User: The target is an insertion element IS402-like domain-containing protein from Streptomyces, possibly just one domain of it, and the binder is a nanobody.

Target sequence: MVGIVERLVPDELWDMFQRVVPEAPSRPQGGGRRRHGDREVLAAIVFVATSGCTWQQLPSASFGPSGATAHRRFAEWSKARVWAKLHRLVLDELGARGELDWSRCAIDSVNMRALKRGS

Starting binder sequence: EVQLLESGGGEVQPGGSLRLSCAASGFTISSYRMSWYRQAPGKQREWVSVIIVDGMTFYAESVKGRFTISRDNAKNTLYLQMSSLRAEDTAVYYCARIQTDFFPRRSLSWGQGTLVTVKP

Where does the nanobody sit?

Advisor: It covers a largely helical site, centred on the target helix that runs through Phe47, Ala49, Thr50 and Ser51 into a loop at Gly52. Numbering is sequential along each chain, with no antibody scheme applied. All structures and outcomes here are computed, with nothing measured in a lab.

User: Does swapping binder Ile98 to Met give tighter binding than the starting design?

Advisor: No, predicted binding is weaker. Ile98, in CDR3, rests against target Thr50 and Ser51. With Met, the binder cannot be placed reliably, so there are no new contacts to compare. Both residues are hydrophobic, which suggests that the compact, branched shape of Ile fits this spot better than a long, flexible chain.

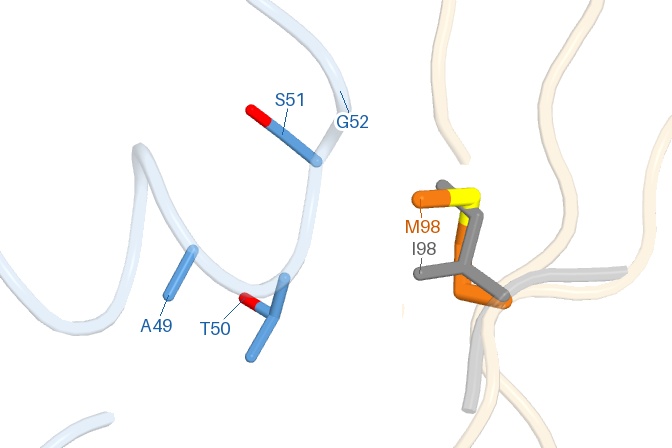
Ile98 to Met, laid onto the earlier pose, with the old side chain gray, the new one orange and target Ala49, Thr50, Ser51 and Gly52 blue. These views use one predicted model apiece and draw its polar contacts as dashes; a bond that most other predictions lack is treated as absent in the text.

User: True or false: swapping binder Gln99 to Glu impairs recognition of the target.

Advisor: False; predicted recognition holds steady. This CDR3 Gln only grazes target Asp108 and Arg113, and Glu makes no consistent contact. The added negative charge seems to lie too far out to matter, and the swap is not kept.

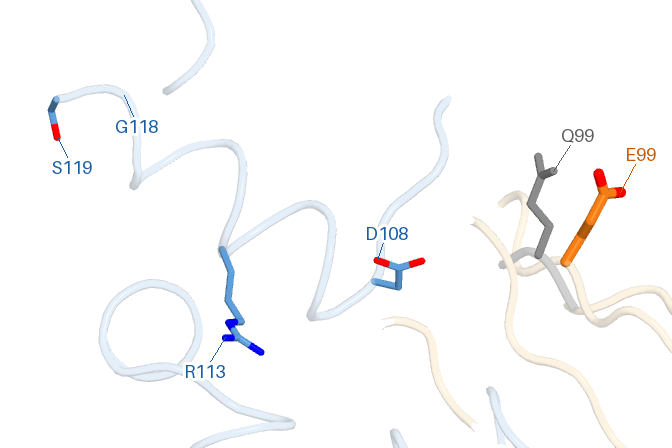
Gln99 to Glu, with target Asp108 and Arg113.

User: Weaker or stronger: the binder with Val50 to Pro?

Advisor: Neither, by prediction. Val50, in CDR2, lies against target Phe47 and Ser51, while Pro touches only Ser51. Binder Ser35 loses its hydrogen bond to the target backbone, but other contacts appear, including a hydrogen bond from binder Tyr32 to target Arg104. These changes may offset one another. Val stays.

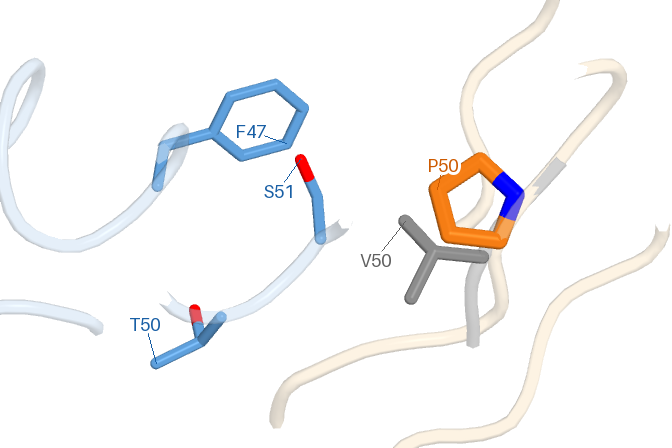
Val50 to Pro, with target Phe47, Thr50 and Ser51.

User: What's the likely effect of binder Phe58 to Met?

Advisor: No real change in binding is expected. Phe58, in CDR2, nestles against target Ile4 and Phe47. Met keeps both contacts and also reaches target Pro59, so a flexible hydrophobic chain can apparently stand in for the ring. With no clear gain, Phe remains.

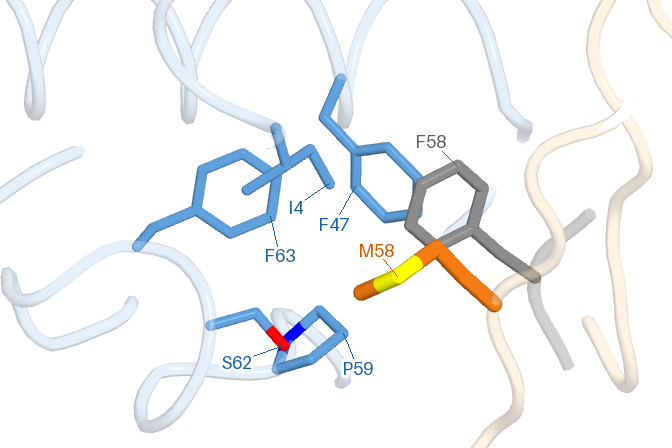
Phe58 to Met, with target Ile4, Phe47 and Pro59.

User: Does binder Ser35 to Gln leave binding unchanged?

Advisor: No, modelled binding goes down. Ser35, in CDR1, hydrogen bonds to the backbone of target Ser51, whereas the Gln variant has no dependable pose. Gln can also form hydrogen bonds, but it may be too long for the space.

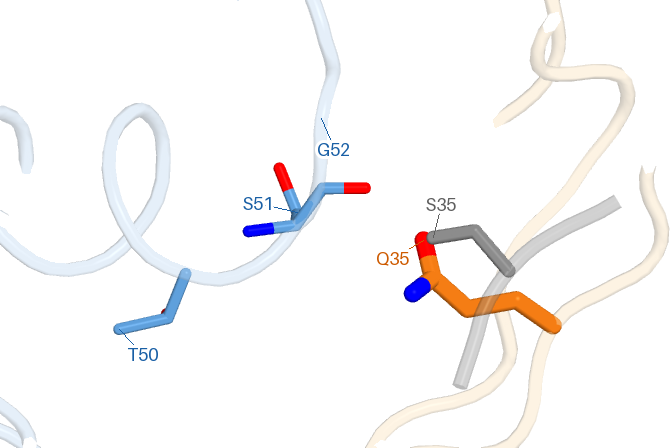
Ser35 to Gln, with target Thr50, Ser51 and Gly52.

User: Is binder Ser35 to Trp good or bad news for binding?

Advisor: Bad news: binding is predicted to suffer. Trp removes the hydroxyl that bonds to the backbone of target Ser51, and how this variant docks is uncertain. Since Gln and Trp are both larger than Ser, crowding is a plausible shared cause. The starting design is still the best design so far.

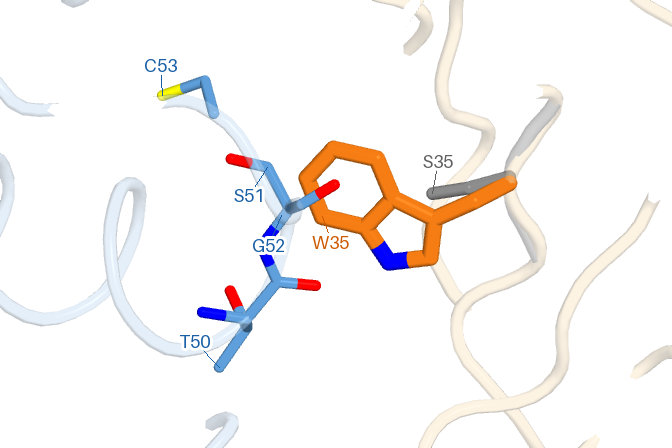
Ser35 to Trp, laid onto the earlier pose, with target Thr50 through Cys53.

User: Does the variant with binder Asp101 to His bind more tightly than that design?

Advisor: No, computed binding is essentially unchanged. Asp101, in CDR3, just brushes target Val110, and His makes similarly faint contact with target Cys105 and Ala106. Neither appears to contribute much in this pose, and Asp is retained.

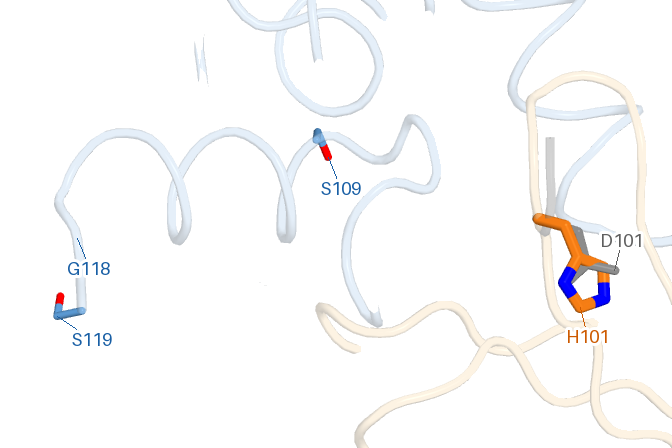
Asp101 to His, with target Ser109, Gly118 and Ser119.

User: True or false: swapping binder Pro104 to Leu impairs recognition.

Advisor: False; recognition is predicted to improve. Pro104, in CDR3, sits against target Phe74 and Trp83. Leu keeps those partners and adds target Ala49 and Trp102, probably because its longer hydrophobic side chain fills this aromatic patch more fully.

The pose also shifts. Binder Arg33 gains a hydrogen bond to the backbone of target Trp102, while binder Arg106 loses one to the backbone of target Val48, so the benefit may not be purely local. This variant becomes the best design so far, and Leu104 is carried forward.

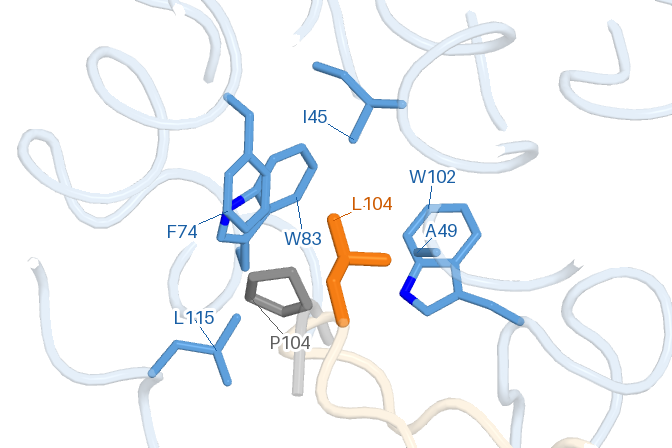
Pro104 to Leu, with target Ala49, Phe74, Trp83 and Trp102.

User: With Leu104 in place, is the binder weaker or stronger with Asp101 to His?

Advisor: Far weaker, by prediction. In the shifted pose, the backbone of binder Asp101 hydrogen bonds to target Trp102, and with His no trustworthy pose emerges. Because that bond uses the backbone, the side chain may matter through the shape of the loop. Asp stays: a swap that is neutral in one design can be costly in a close relative.

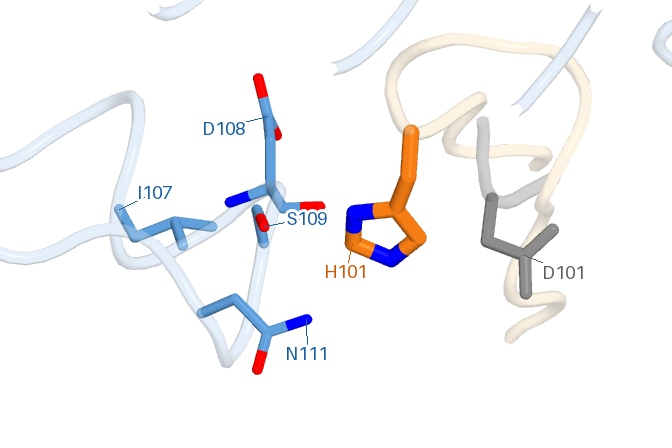
Asp101 to His, with target Ile107, Asp108, Ser109 and Asn111.

User: What's the likely effect of binder Arg105 to Ile?

Advisor: A large loss in predicted binding. Neither residue holds a lasting target contact at this CDR3 position, so direct contacts do not explain it. Elsewhere, binder Arg33 and Thr100 lose their hydrogen bonds to the backbone of target Trp102, and binder Tyr32 leaves target Arg104. Trading a charged residue for a branched hydrophobic one may alter how the loop sits.

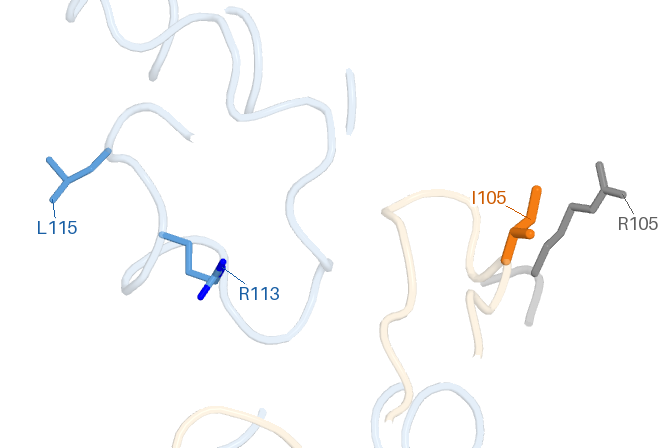
Arg105 to Ile, with target Arg113 and Leu115.

User: Does binder Ile52 to Tyr leave binding unchanged?

Advisor: No, modelled binding rises sharply. Ile52, in CDR2, only skims target Ile4. Tyr lies against target Leu8, Phe47, Thr50 and Ser51, and hydrogen bonds to Thr50 and the backbone of Ser51. A broad ring tipped with a hydroxyl seems well suited to a spot where hydrophobic side chains border polar groups.

The binder resettles too: its Trp47 now leans on target Ser51, its Leu104 reaches target Ile107, and its Arg33 bonds to the target backbone at Thr50 instead of Trp102. The best design so far now carries both Tyr52 and Leu104.

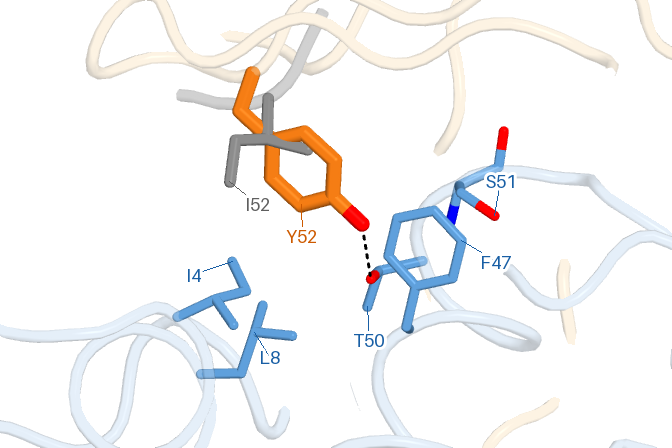
Ile52 to Tyr, with target Ile4, Leu8, Phe47, Thr50 and Ser51.

User: Is binder Phe102 to Leu good or bad news for binding?

Advisor: The prediction is neutral news. Phe102, in CDR3, touches target His87, Val90 and Ile107, and Leu keeps these while adding target Met112. Hydrophobic bulk seems sufficient here, with or without a ring. The swap is not carried forward.

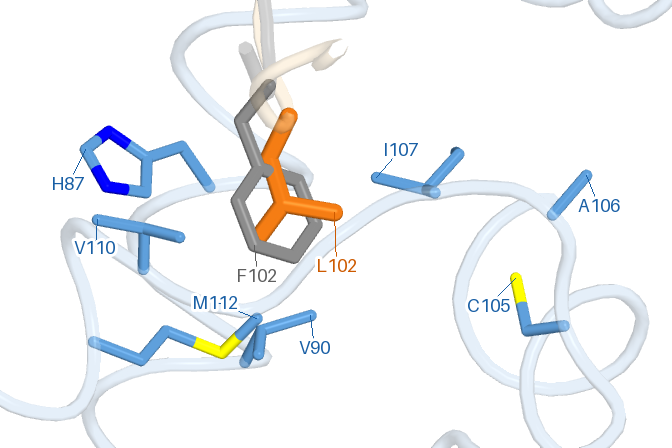
Phe102 to Leu, with target His87, Val90, Ile107 and Met112.

User: Does the variant with binder Val50 to Leu bind more tightly than the best design so far?

Advisor: No, predicted binding is much weaker. Both residues touch target Ser51, but with Leu, nearby binder Tyr52 loses its packing and hydrogen bond there, and binder Leu104 loses target Ile107. Compact Pro is tolerated at position 50 in the starting design, so the greater reach of Leu may be the trouble, perhaps by crowding Tyr52.

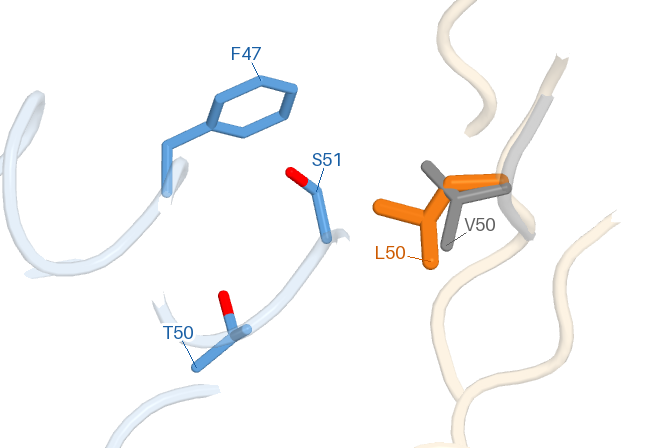
Val50 to Leu, with target Phe47, Thr50 and Ser51.

User: True or false: swapping binder Tyr52 to Thr impairs recognition.

Advisor: True; recognition is predicted to suffer badly. Thr maintains none of Tyr's contacts with target Leu8, Phe47, Thr50 and Ser51. The pose moves, and although binder Ser35 regains its bond to the backbone of target Ser51, that does not compensate. Thr offers a hydroxyl and Ile offers hydrophobic surface, but both appear too short to do what Tyr does.

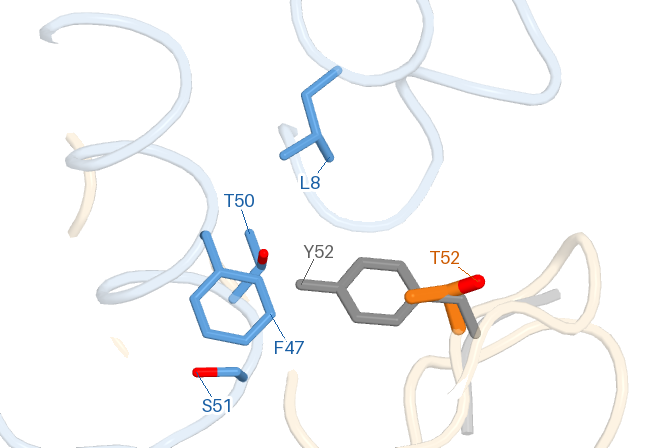
Tyr52 to Thr, with target Leu8, Phe47, Thr50 and Ser51.

User: Weaker or stronger: binder Phe58 to Met, now alongside Tyr52 and Leu104?

Advisor: Neither, according to the prediction. Met again preserves the contacts with target Ile4 and Phe47 and adds Pro59. Binder Ser35 gains a hydrogen bond to the backbone of target Ser51, while binder Tyr52 lets go of Ser51 and binder Leu104 of target Ile107. The same losses accompany Val50 to Leu, so they may not fully explain that variant's large drop. Phe58 stays.

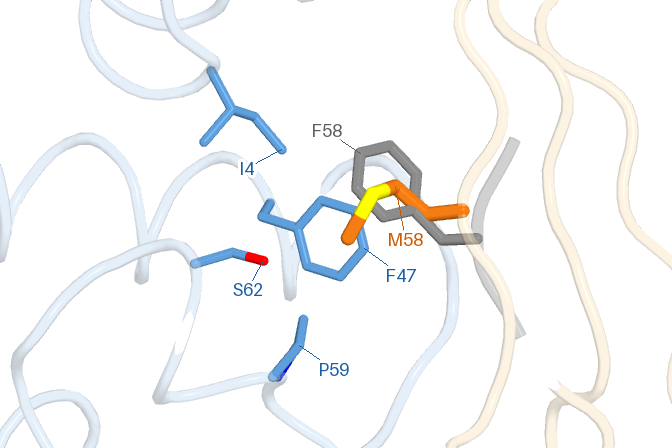
Phe58 to Met, with target Ile4, Phe47, Pro59 and Ser62.

User: What's the likely effect of binder Leu104 to Arg?

Advisor: A steep loss in binding is expected. Leu sits among target Ala49, Phe74, Trp83 and Ile107, whereas Arg finds no stable partner. The pose changes, and binder Trp47 and Tyr52 each lose a contact with target Ser51. Burying a charge is costly, which probably keeps Arg out of this hydrophobic patch.

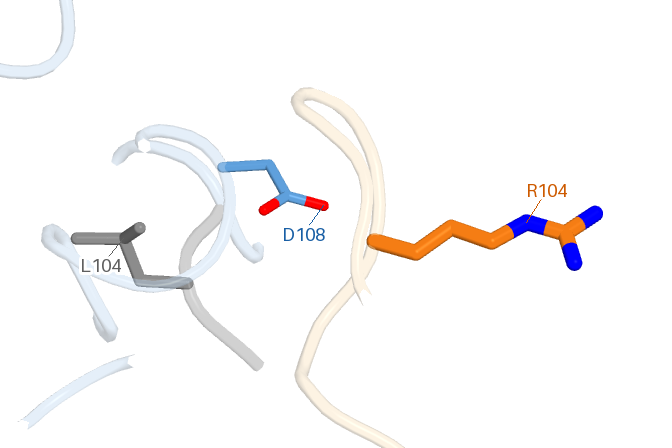
Leu104 to Arg, with the old binder laid onto the new pose and target Asp108 drawn.

User: Does binder Thr100 to Ile leave binding unchanged?

Advisor: No, computed binding falls. Thr100, in CDR3, touches target Ala49 and Thr50 and hydrogen bonds to the backbone of Ala49. Ile keeps the packing, adds target Ala106 and bonds through its own backbone to target Asp108, but the Ala49 bond is gone. Binder Tyr52 and Arg106 also lose bonds to the target backbone. The small hydroxyl seems worth more here than extra hydrophobic surface.

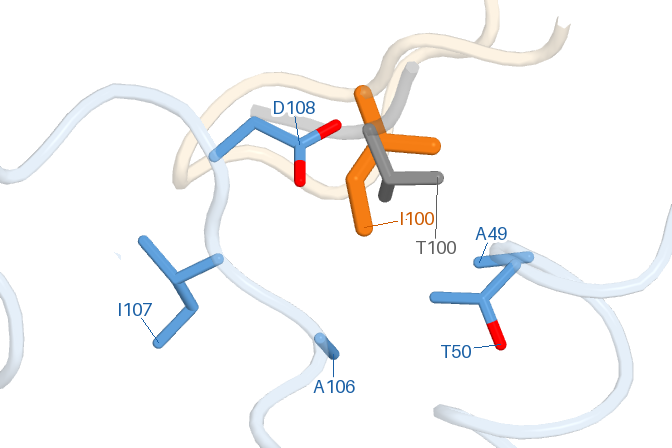
Thr100 to Ile, with target Ala49, Thr50, Ala106 and Asp108.

User: Is binder Leu104 to Thr good or bad news for binding?

Advisor: Bad news: predicted binding drops. Thr gives up Leu's contacts with target Ala49, Phe74, Trp83 and Ile107. As the pose shifts, binder Tyr52 and Thr100 lose hydrogen bonds to the target backbone. Thr is probably too short and polar for the patch, though it costs less than charged Arg.

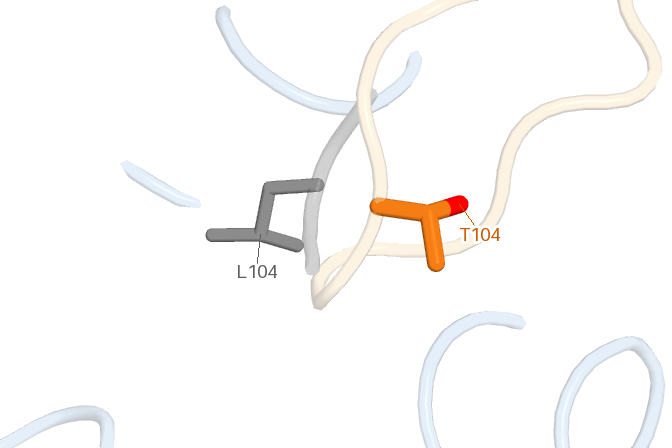
Leu104 to Thr, with the old binder laid onto the new pose and no target residue near enough to draw.

User: Does the variant with binder Phe58 to Arg bind more tightly than the best design so far?

Advisor: No, modelled binding is far weaker. Phe covers target Ile4 and Phe47, while the Arg variant's placement is too uncertain to assign contacts. Met is also long and flexible yet is tolerated, which points to charge on a hydrophobic surface as the likelier problem.

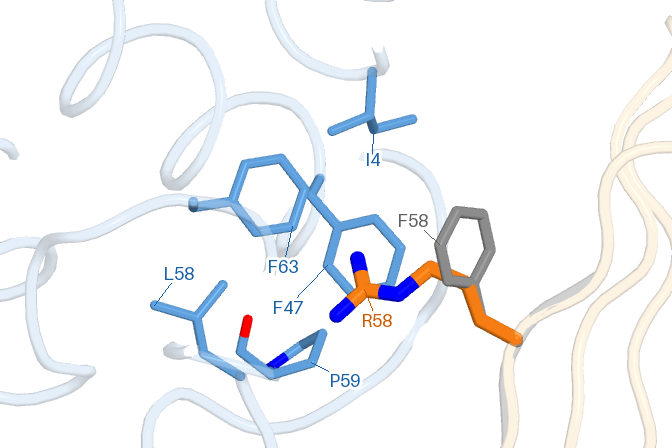
Phe58 to Arg, laid onto the earlier pose, with target Ile4, Phe47 and Pro59.

User: Which design comes out best overall?

Advisor: The one combining Pro104 to Leu and Ile52 to Tyr. It is predicted to bind far better than the starting design, though confidence in its modelled interface is only moderate.

Final binder sequence: EVQLLESGGGEVQPGGSLRLSCAASGFTISSYRMSWYRQAPGKQREWVSVIYVDGMTFYAESVKGRFTISRDNAKNTLYLQMSSLRAEDTAVYYCARIQTDFFLRRSLSWGQGTLVTVKP

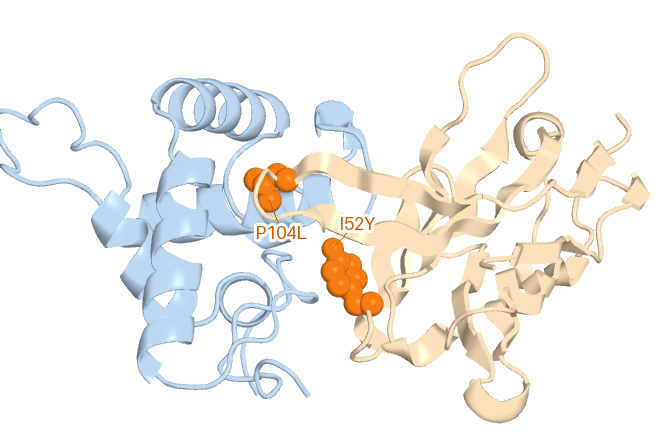
The whole final complex, with the target pale blue, the binder pale orange and the swapped side chains, Tyr52 and Leu104, as orange spheres.

User: What does this target want from a binder?

Advisor: The predictions favor hydrogen bonds to the target backbone from Val48 to Cys53, flanked by hydrophobic packing. Binder Tyr52 supplies both, with a ring for target Leu8 and Phe47 and a hydroxyl that reaches the end of the helix. Binder Thr100 adds a small hydrogen-bonding side chain. Binder Arg33, Tyr37, Trp47 and Arg106 also bond to that backbone, and binder Arg33 and Asp54 form salt bridges with target Asp108 and Arg7 respectively, though no variant tests those positions.

On the flanks, the predictions favor Leu at binder position 104, against target Phe74 and Trp83, and accept Phe or Met at binder position 58 and Phe or Leu at 102.

In the binder, they argue against Arg at 58 or 104, short side chains at 52 or 104, larger ones at 35, Leu at 50, Met at 98 and Ile at 100. They also favor keeping binder Asp101 and Arg105, which may support the shape of CDR3 even though their side chains do little at the interface.